Designing a nanobody against SirA

The target is SirA, the sporulation inhibitor of replication protein from Bacillaceae: MRYYELFNVTEDVASSYLGKEMKLFQLFEEREQARKHTQPIYDRQINYITTSMPEEEIKQIFLSRYKEEDANRFVAASDGNPKNQCALMLDAKKICLQAEGDLQAETDVFDLLREVNGFFFAVNVNDRRFGWLKPYEKQSVL

The starting nanobody, numbered sequentially along its chain: EVQLVESGGGVVQPGGSLRLSCVASRIPFRLHMMAWYRQTPGNQRDWLATIDPRGYTAYADSVKGRFTVSRDNAKNTVYLQMNSLRPEDTALYYCRDLLGLYWGQGTLVTVSS

In silico complex, binder last:
């Protein structure tokens, strides 16, 4: 079982931390390793560098491909591989994703989300996997 | 390169007060929560207080009501006012940048008769 959290990072941080993804990941890693009474400190820091998910846009995209079990909870199986399953929870601050089978299970979700405006950073602390779904691109002024 | 420089440590008697300062260089302070920790020999660093960019604070139970954290964003400085000091407050005190995950070098506070 692979577990991911996806956050909509603010543009300021996405631009400043391009090429510094390990340092951004370490913030989330320290949060998971922190003692219970200090975890809220990291949550507050994360809240300062993230913004709301565009929930309605994401929900419409998920409904086109996945079955909604409950409000903002979605379940999918890969079309060609019944062993590939993905469970999604969407809320205002993040997407929680549980994936089974091969990596296509979560890659399909990442591909759908790449069309959404925002700077999505995915973290799997247990497997030390992380990255931008779409890296920040500076706007040219010519 | 990021640097955090603590100052203001020293020797005080029980019941006394000290004010620590931490000056941050090369940090865009506006997104960074700052924190104070302390460490006694043989132990891990313990969290004491945080202050976010807008001035909201949180404290560990062991120092709540005695310690006050504040910040001056124009000076890239965070402060720790320590009142009613006790011998168990003797420690090396560290400033931390929570977003950048940087530590200062520490400043020693000794509370003894």
């Amino acid at each position: 079982m692979r577990y991911y959290e996806l956050f909509n990072v603010t543009e300021d941080v996405a631009s400043s931390y391009l090429g510094k993804e390990m340092k951004l990941f370490q913030l989330f890693e320290e949060r998971e390793q922190a003692r219970k009474h200090t975890q809220p400190i990291y949550d507050r820091q994360i809240n300062y560098i993230t913004t709301s998910m565009p929930e309605e846009e994401i929900k419409q995209i998920f409904l086109s491909r996945y079955k909604e079990e409950d409000a903002n909870r979605f379940v999918a199986a890969s079309d060609g591989n019944p062993k590939n399953q993905c469970a999604l929870m969407l809320d205002a601050k993040k997407i929680c994703l549980q994936a089974e089978g091969d990596l296509q299970a979560e890659t399909d979700v990442f591909d759908l989300l790449r069309e959404v405006n925002g700077f999505f950073f995915a973290v799997n602390v247990n497997d030390r996997r992380f990255g931008w779904l779409k890296p920040y691109e500076k706007q040219s002024v010519l | 390169e990021v640097q955090l420089v603590e100052s203001g440590g020293g020797v005080v008697q029980p019941g006394g007060s000290l004010r620590l300062s931490c000056v941050a260089s090369r940090i865009p302070f506006r997104l960074h929560m700052m924190a104070w920790y302390r460490q006694t020999p043989g132990n891990q660093r313990d969290w004491l207080a945080t202050i976010d960019p807008r001035g909201y604070t949180a404290y560990a139970d062991s120092v709540k009501g005695r310690f006050t954290v504040s910040r001056d964003n124009a000076k890239n400085t965070v402060y720790l006012q320590m009142n009613s000091l006790r011998p168990e407050d003797t420690a090396l005190y560290y400033c931390r940048d929570l977003l950048g995950l940087y530590w200062g070098q520490g400043t020693l506070v000794t509370v003894s008769s």

Every structure and binding outcome here is a computed prediction, and nothing has been measured.

Is the D52->L mutant a stronger binder than the starting design? No, it is predicted to be far weaker. In the binder's CDR2, D52 forms a salt bridge with the target's R44 and lies against the target's Y48, hydrogen bonding to it. Leucine can make neither polar interaction, which probably explains why the mutant cannot be placed reliably on SirA. The starting design remains the parent, the best design so far.

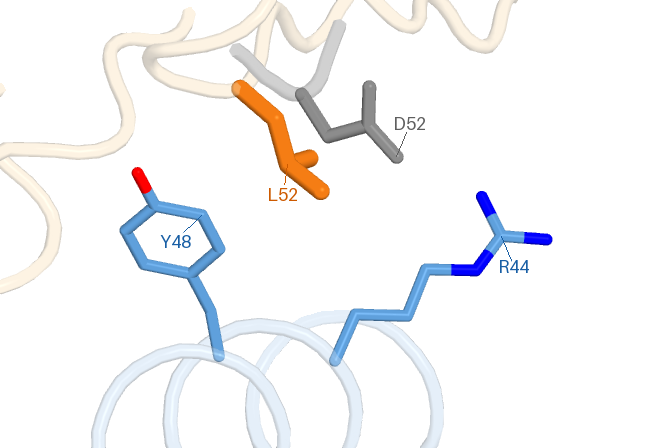
D52->L beside the target's R44 and Y48, with the old side chain in gray, the new one in orange and target residues in blue. Each close-up shows one of several predicted models, with close polar atoms joined by dashes; a bond that most other predictions lack is treated as absent in the text.

Does L99->E make binding tighter, looser or the same? Much looser, in the prediction. The binder's L99, in CDR3, rests against SirA's Q45 and I49, and its backbone hydrogen bonds to Q45. The glutamate mutant yields no trustworthy complex. A likely reason is the cost of stripping water from a charged group to put it beside a greasy isoleucine.

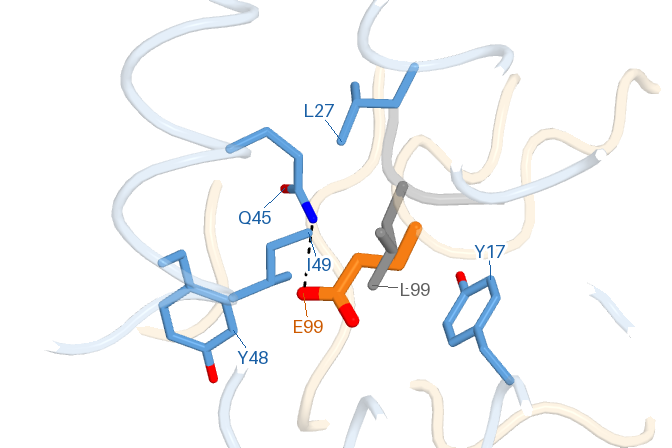
L99->E with the target's Y17, L27, Q45, Y48 and I49.

Is binding preserved, improved or reduced following M33->L? Predicted binding is improved. The binder's M33, in CDR1, touches the target's R44 and Q45 and makes a backbone hydrogen bond to Q45. Leucine keeps all of this and also reaches the target's Y48, while the binder's D52 settles against R44. A branched, less flexible hydrophobic side chain seems to fit this spot more snugly. This mutant becomes the parent.

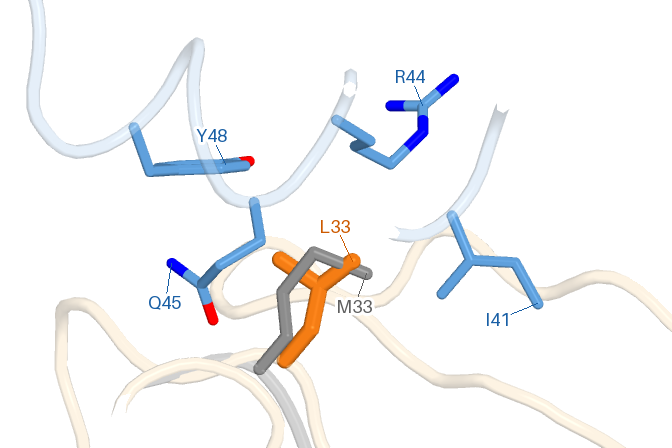
M33->L among the target's I41, R44, Q45 and Y48.

Would L101->G make the binder better or worse? Worse, by the prediction. The binder's L101, in CDR3, leans on the target's Q26 and L27. Glycine has no side chain to offer and holds no lasting contact, so the lost hydrophobic surface is the probable cause. A salt bridge between the binder's framework D46 and the target's R35 also disappears.

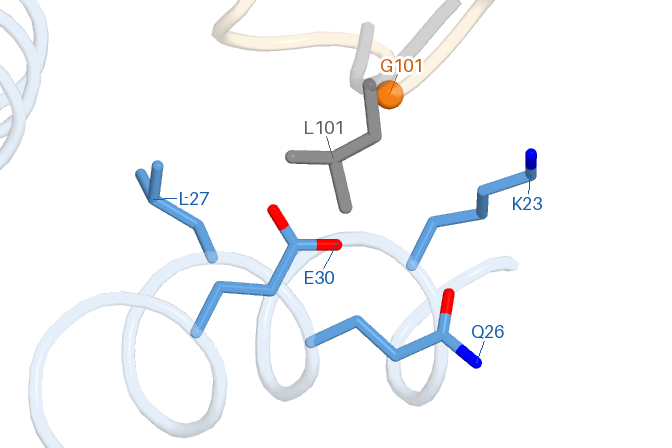
L101->G near the target's K23, Q26, L27 and E30.

Is L101->V a stronger binder than the parent? No, it is modelled as weaker. Valine still meets the target's Q26 but, being shorter than leucine, misses L27. The binder's L99 picks up a contact with the target's Y17, and the D46 salt bridge is again absent. Hydrophobicity alone appears insufficient here without leucine's reach.

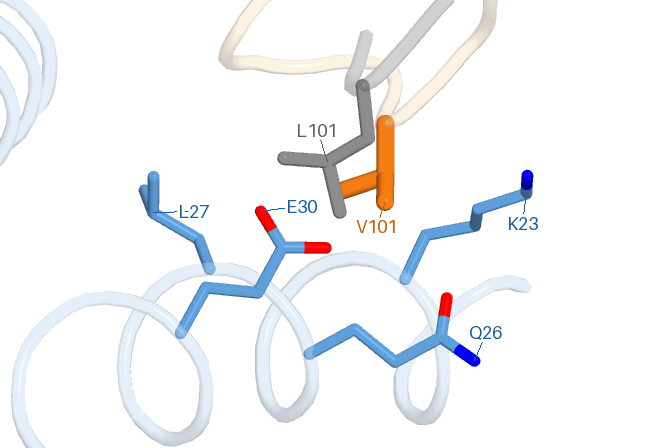
L101->V near the target's K23, Q26, L27 and E30.

What is the verdict on L31->F: tighter, looser or the same? The computed binding is looser. In CDR1, the binder's L31 holds the target's Q45 through a backbone hydrogen bond. Phenylalanine retains that bond and adds contact with the target's D12 and V13, while the binder's L99 gains Y17. These additions don't explain the decline, but they show that touching more of the target need not help.

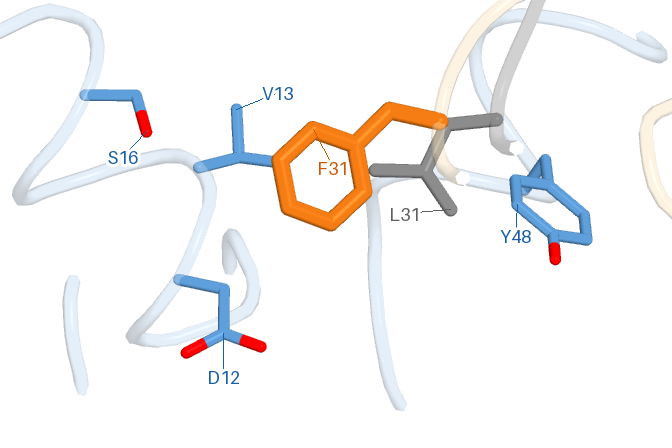
L31->F with the target's D12, V13, S16 and Y48.

Following L33->S, is binding preserved, improved or reduced? It is predicted to be sharply reduced. Serine keeps the backbone bond to the target's Q45 and adds a side-chain hydrogen bond to it, but gives up leucine's contact with R44 and Y48. The binder's D52 also loses its hold on Y48 and its close fit against R44. Hydrophobic bulk at position 33 apparently supports CDR2 as well, and an extra hydrogen bond is no replacement.

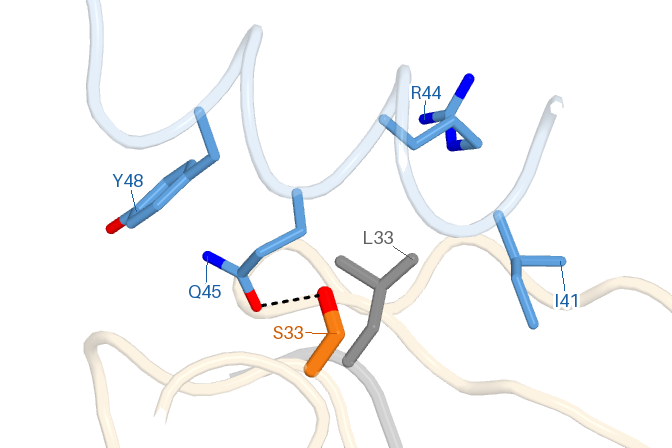
L33->S among the target's I41, R44, Q45 and Y48.

Would G100->E leave the binder better or worse off? Neither, according to the prediction. The backbone of the binder's G100, in CDR3, hydrogen bonds to the target's K23. Glutamate trades this for a hydrogen bond and close contact with the target's Y17, while the binder's L101 slips off L27 and the D46 salt bridge goes. Gains and losses may simply cancel, and the parent keeps glycine.

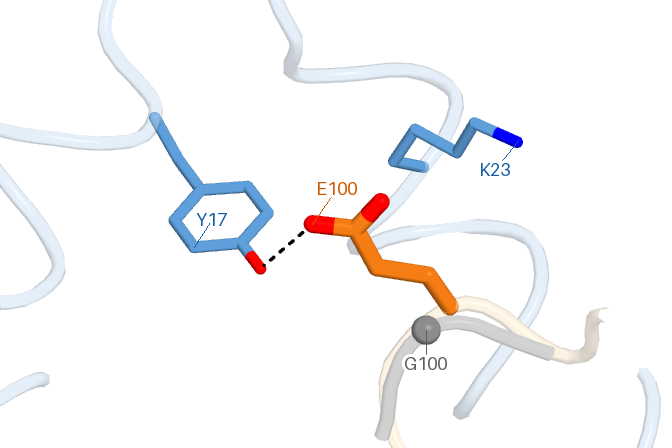
G100->E beside the target's Y17 and K23.

Does the L98->W mutant bind more strongly? No, it is expected to bind far more weakly. The binder's L98, in CDR3, nestles against the target's I41 and Y42. With tryptophan, the modelling finds no convincing bound arrangement. The large, rigid ring is probably too much for a space that suits leucine.

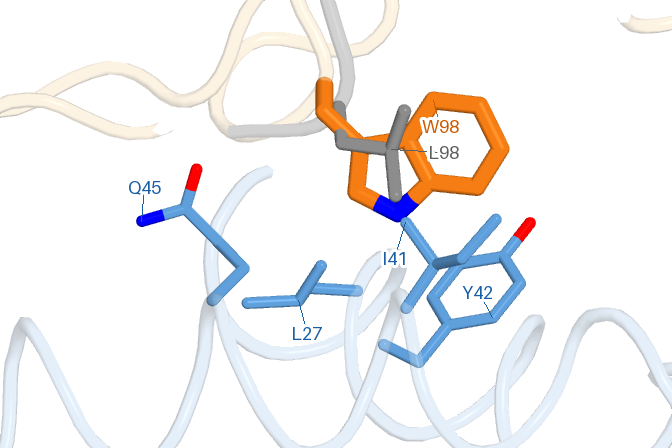
L98->W with the target's L27, I41, Y42 and Q45.

Tighter, looser or the same after R54->D? Tighter, the prediction says. The binder's R54, in CDR2, lies along the target's Y48, and aspartate keeps that contact while adding a hydrogen bond to the tyrosine. Elsewhere, the binder's T50 gains a hydrogen bond to the target's R44 and its L98 reaches Q45, though L33 lets go of Y48. A negative charge may also suit a loop that binds R44 better than a positive one does. The new parent carries M33->L/R54->D.

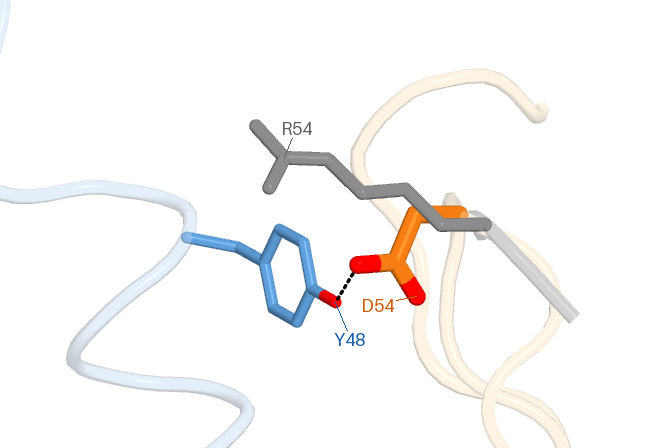
R54->D beside the target's Y48.

Does L101->A preserve, improve or reduce binding? It reduces predicted binding. Alanine touches the target's Q26 but falls short of L27, and the binder also loses L33's contact with R44 and the D46 salt bridge. Glycine, valine and alanine all miss L27 and all fare worse, which suggests that reaching it is what makes leucine valuable.

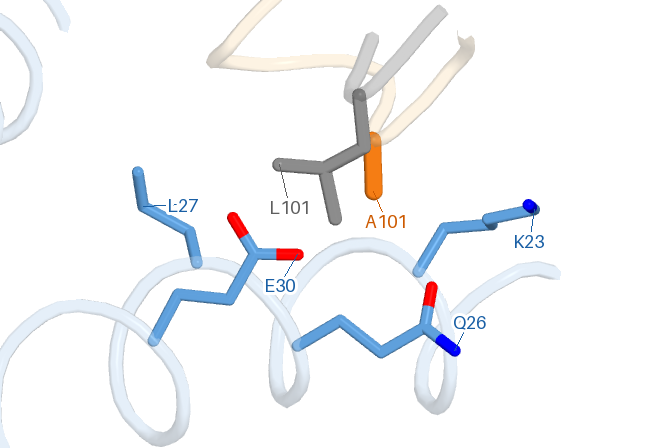
L101->A near the target's K23, Q26, L27 and E30.

Would H32->T make this a better or a worse binder? Neither, as modelled. Histidine and threonine at this CDR1 position both only graze the target's Q45, so there is probably little to gain or lose. Other contacts shuffle to no net effect: the binder's R96 gains a hydrogen bond to the target's Y42, for example, while T50 loses its bond to R44. The parent keeps histidine.

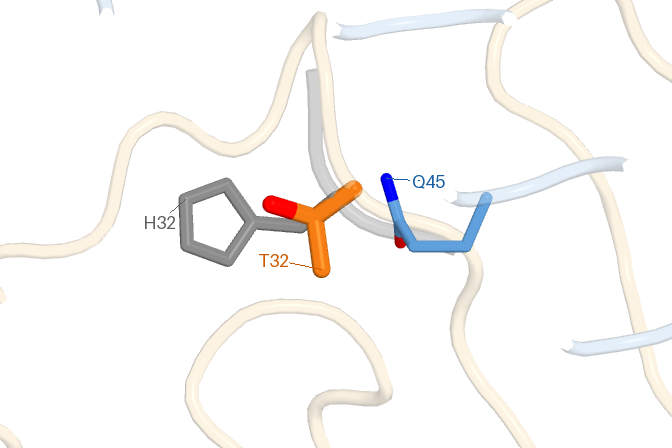
H32->T beside the target's Q45.

Is D54->N a stronger binder? No, its predicted binding is weaker. Asparagine sits against the target's Y48 and hydrogen bonds to it just as aspartate does, although the binder's T50 loses its bond to R44 and L33 regains Y48. The two side chains have nearly the same shape, so the comparison points to the negative charge as useful, consistent with aspartate also beating arginine.

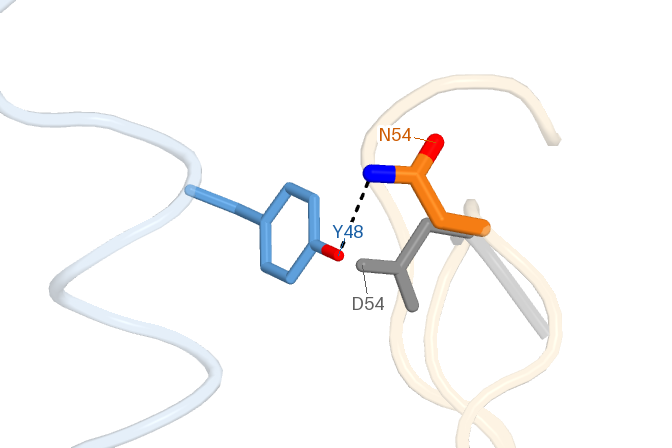
D54->N beside the target's Y48.

Is binding tighter, looser or the same with P53->G? It is computed to be looser. The ring of the binder's P53, in CDR2, rests on the target's Y48, which glycine hardly brushes. The binder's L33 and the backbone of D54 make new contacts with Y48, but T50's bond to R44 is lost. Proline plausibly supplies both a surface for the tyrosine and stiffness for the loop.

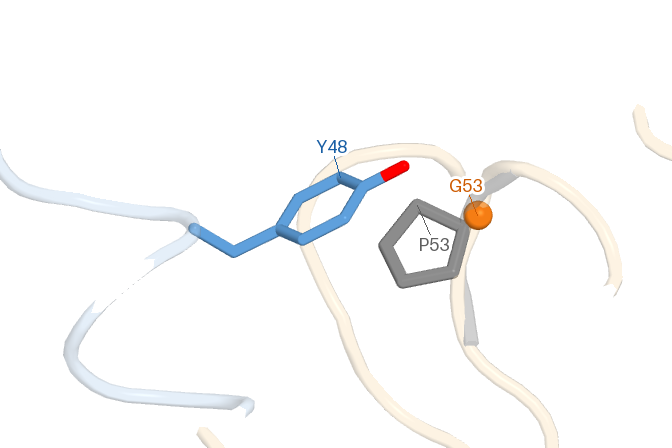
P53->G beside the target's Y48.

Is binding preserved, improved or reduced by T50->I? Reduced, in the prediction. The binder's T50, in CDR2, touches the target's I41 and hydrogen bonds to R44. Isoleucine keeps the I41 contact but has no hydroxyl for the arginine, and the binder's framework Q44 loses its hydrogen bond to the target's R35. A small polar side chain seems to suit this spot, although the R44 bond also vanishes harmlessly in H32->T and may not be the whole story.

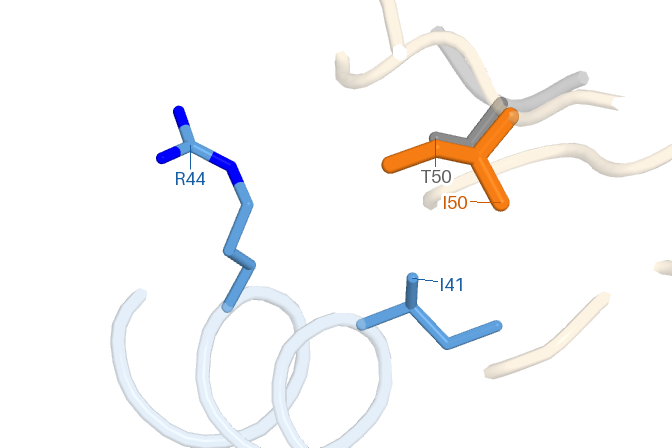
T50->I with the target's I41 and R44.

Would A58->I make the binder worse or better? Neither, with predicted binding about level. The binder's A58, in CDR2, only skims the target's R44, and the larger isoleucine does no more. The binder's L33 regains Y48, while D46's salt bridge and some contact from T50 and D52 to R44 drop away. The position looks peripheral, and alanine stays.

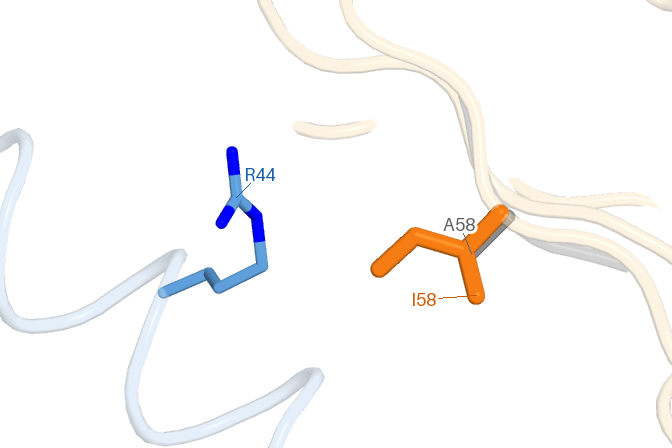
A58->I beside the target's R44.

Is the L31->T mutant a stronger binder? No, it is predicted to be weaker. Threonine keeps leucine's backbone hydrogen bond to the target's Q45, and the binder's L33 regains Y48, so the contacts offer no explanation. Perhaps a smaller, polar side chain supports the shape of CDR1 less well.

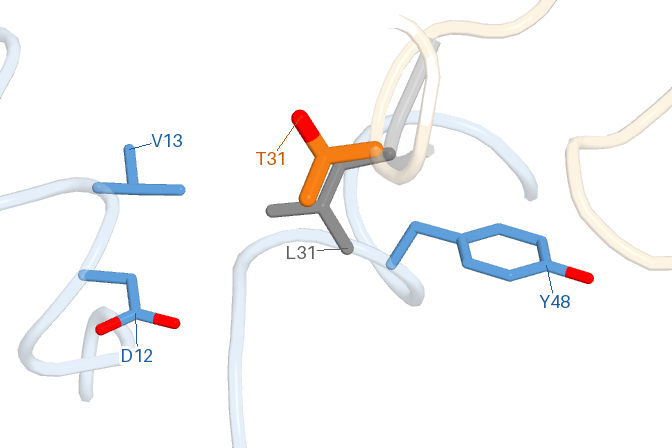
L31->T with the target's D12, V13 and Y48.

What is the verdict on L31->I: tighter, looser or the same? About the same, as computed. The backbone bond to the target's Q45 persists, and the binder's L33 regains Y48 while D54 eases away from it and the D46 salt bridge is lost. With phenylalanine and threonine both worse, position 31 appears to prefer an aliphatic side chain of leucine's size. The parent is unchanged.

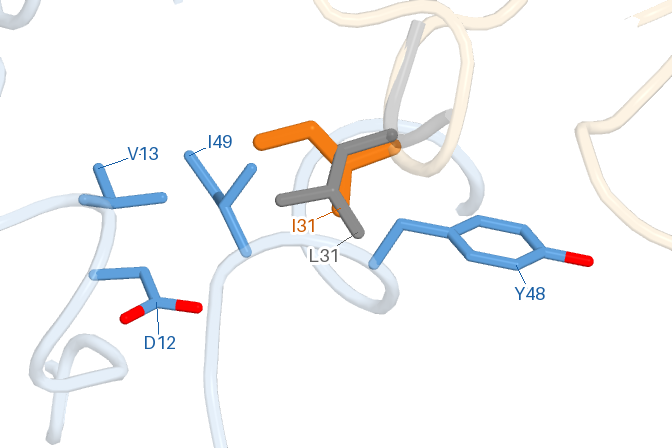
L31->I with the target's D12, V13, Y48 and I49.

The best design overall is M33->L/R54->D, predicted to bind far better than the start and with a confidently modelled interface: EVQLVESGGGVVQPGGSLRLSCVASRIPFRLHLMAWYRQTPGNQRDWLATIDPDGYTAYADSVKGRFTVSRDNAKNTVYLQMNSLRPEDTALYYCRDLLGLYWGQGTLVTVSS

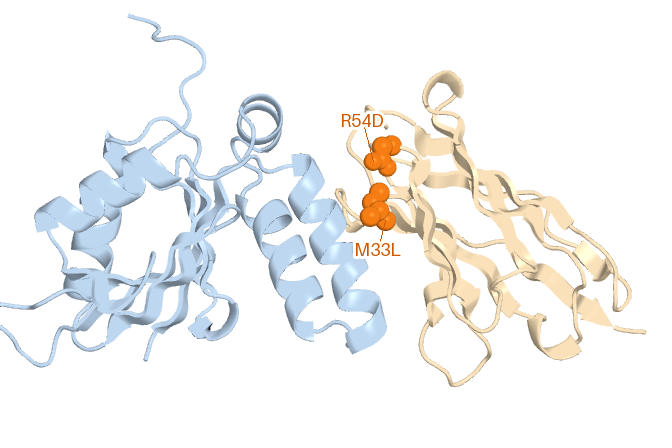
The whole final complex, with the target in pale blue, the binder in pale orange and the side chains that differ from the start as orange spheres.

So what does SirA want from a binder? The predictions center on its helical stretch bearing I41, R44, Q45, Y48 and I49. Facing R44 and Y48, they favor a polar, acidic CDR2, with aspartate at 52 and 54, proline at 53 and threonine at 50. They favor leucine at binder positions 33, 98 and 99 to cover the surface around Q45, leucine at 101 to reach the target's L27, and leucine or isoleucine at 31. The binder's W47, against the target's H37, T38 and I41, and its R96, paired with E30, also contribute contacts but are never varied.

The predictions go most strongly against removing the aspartate at 52, adding charge at 99, putting a small polar residue at 33 or a large ring at 98. They also disfavor shortening 101, loosening 53 and neutralizing 54. Positions 32, 58 and 100 each tolerate the substitution tried, with no predicted gain.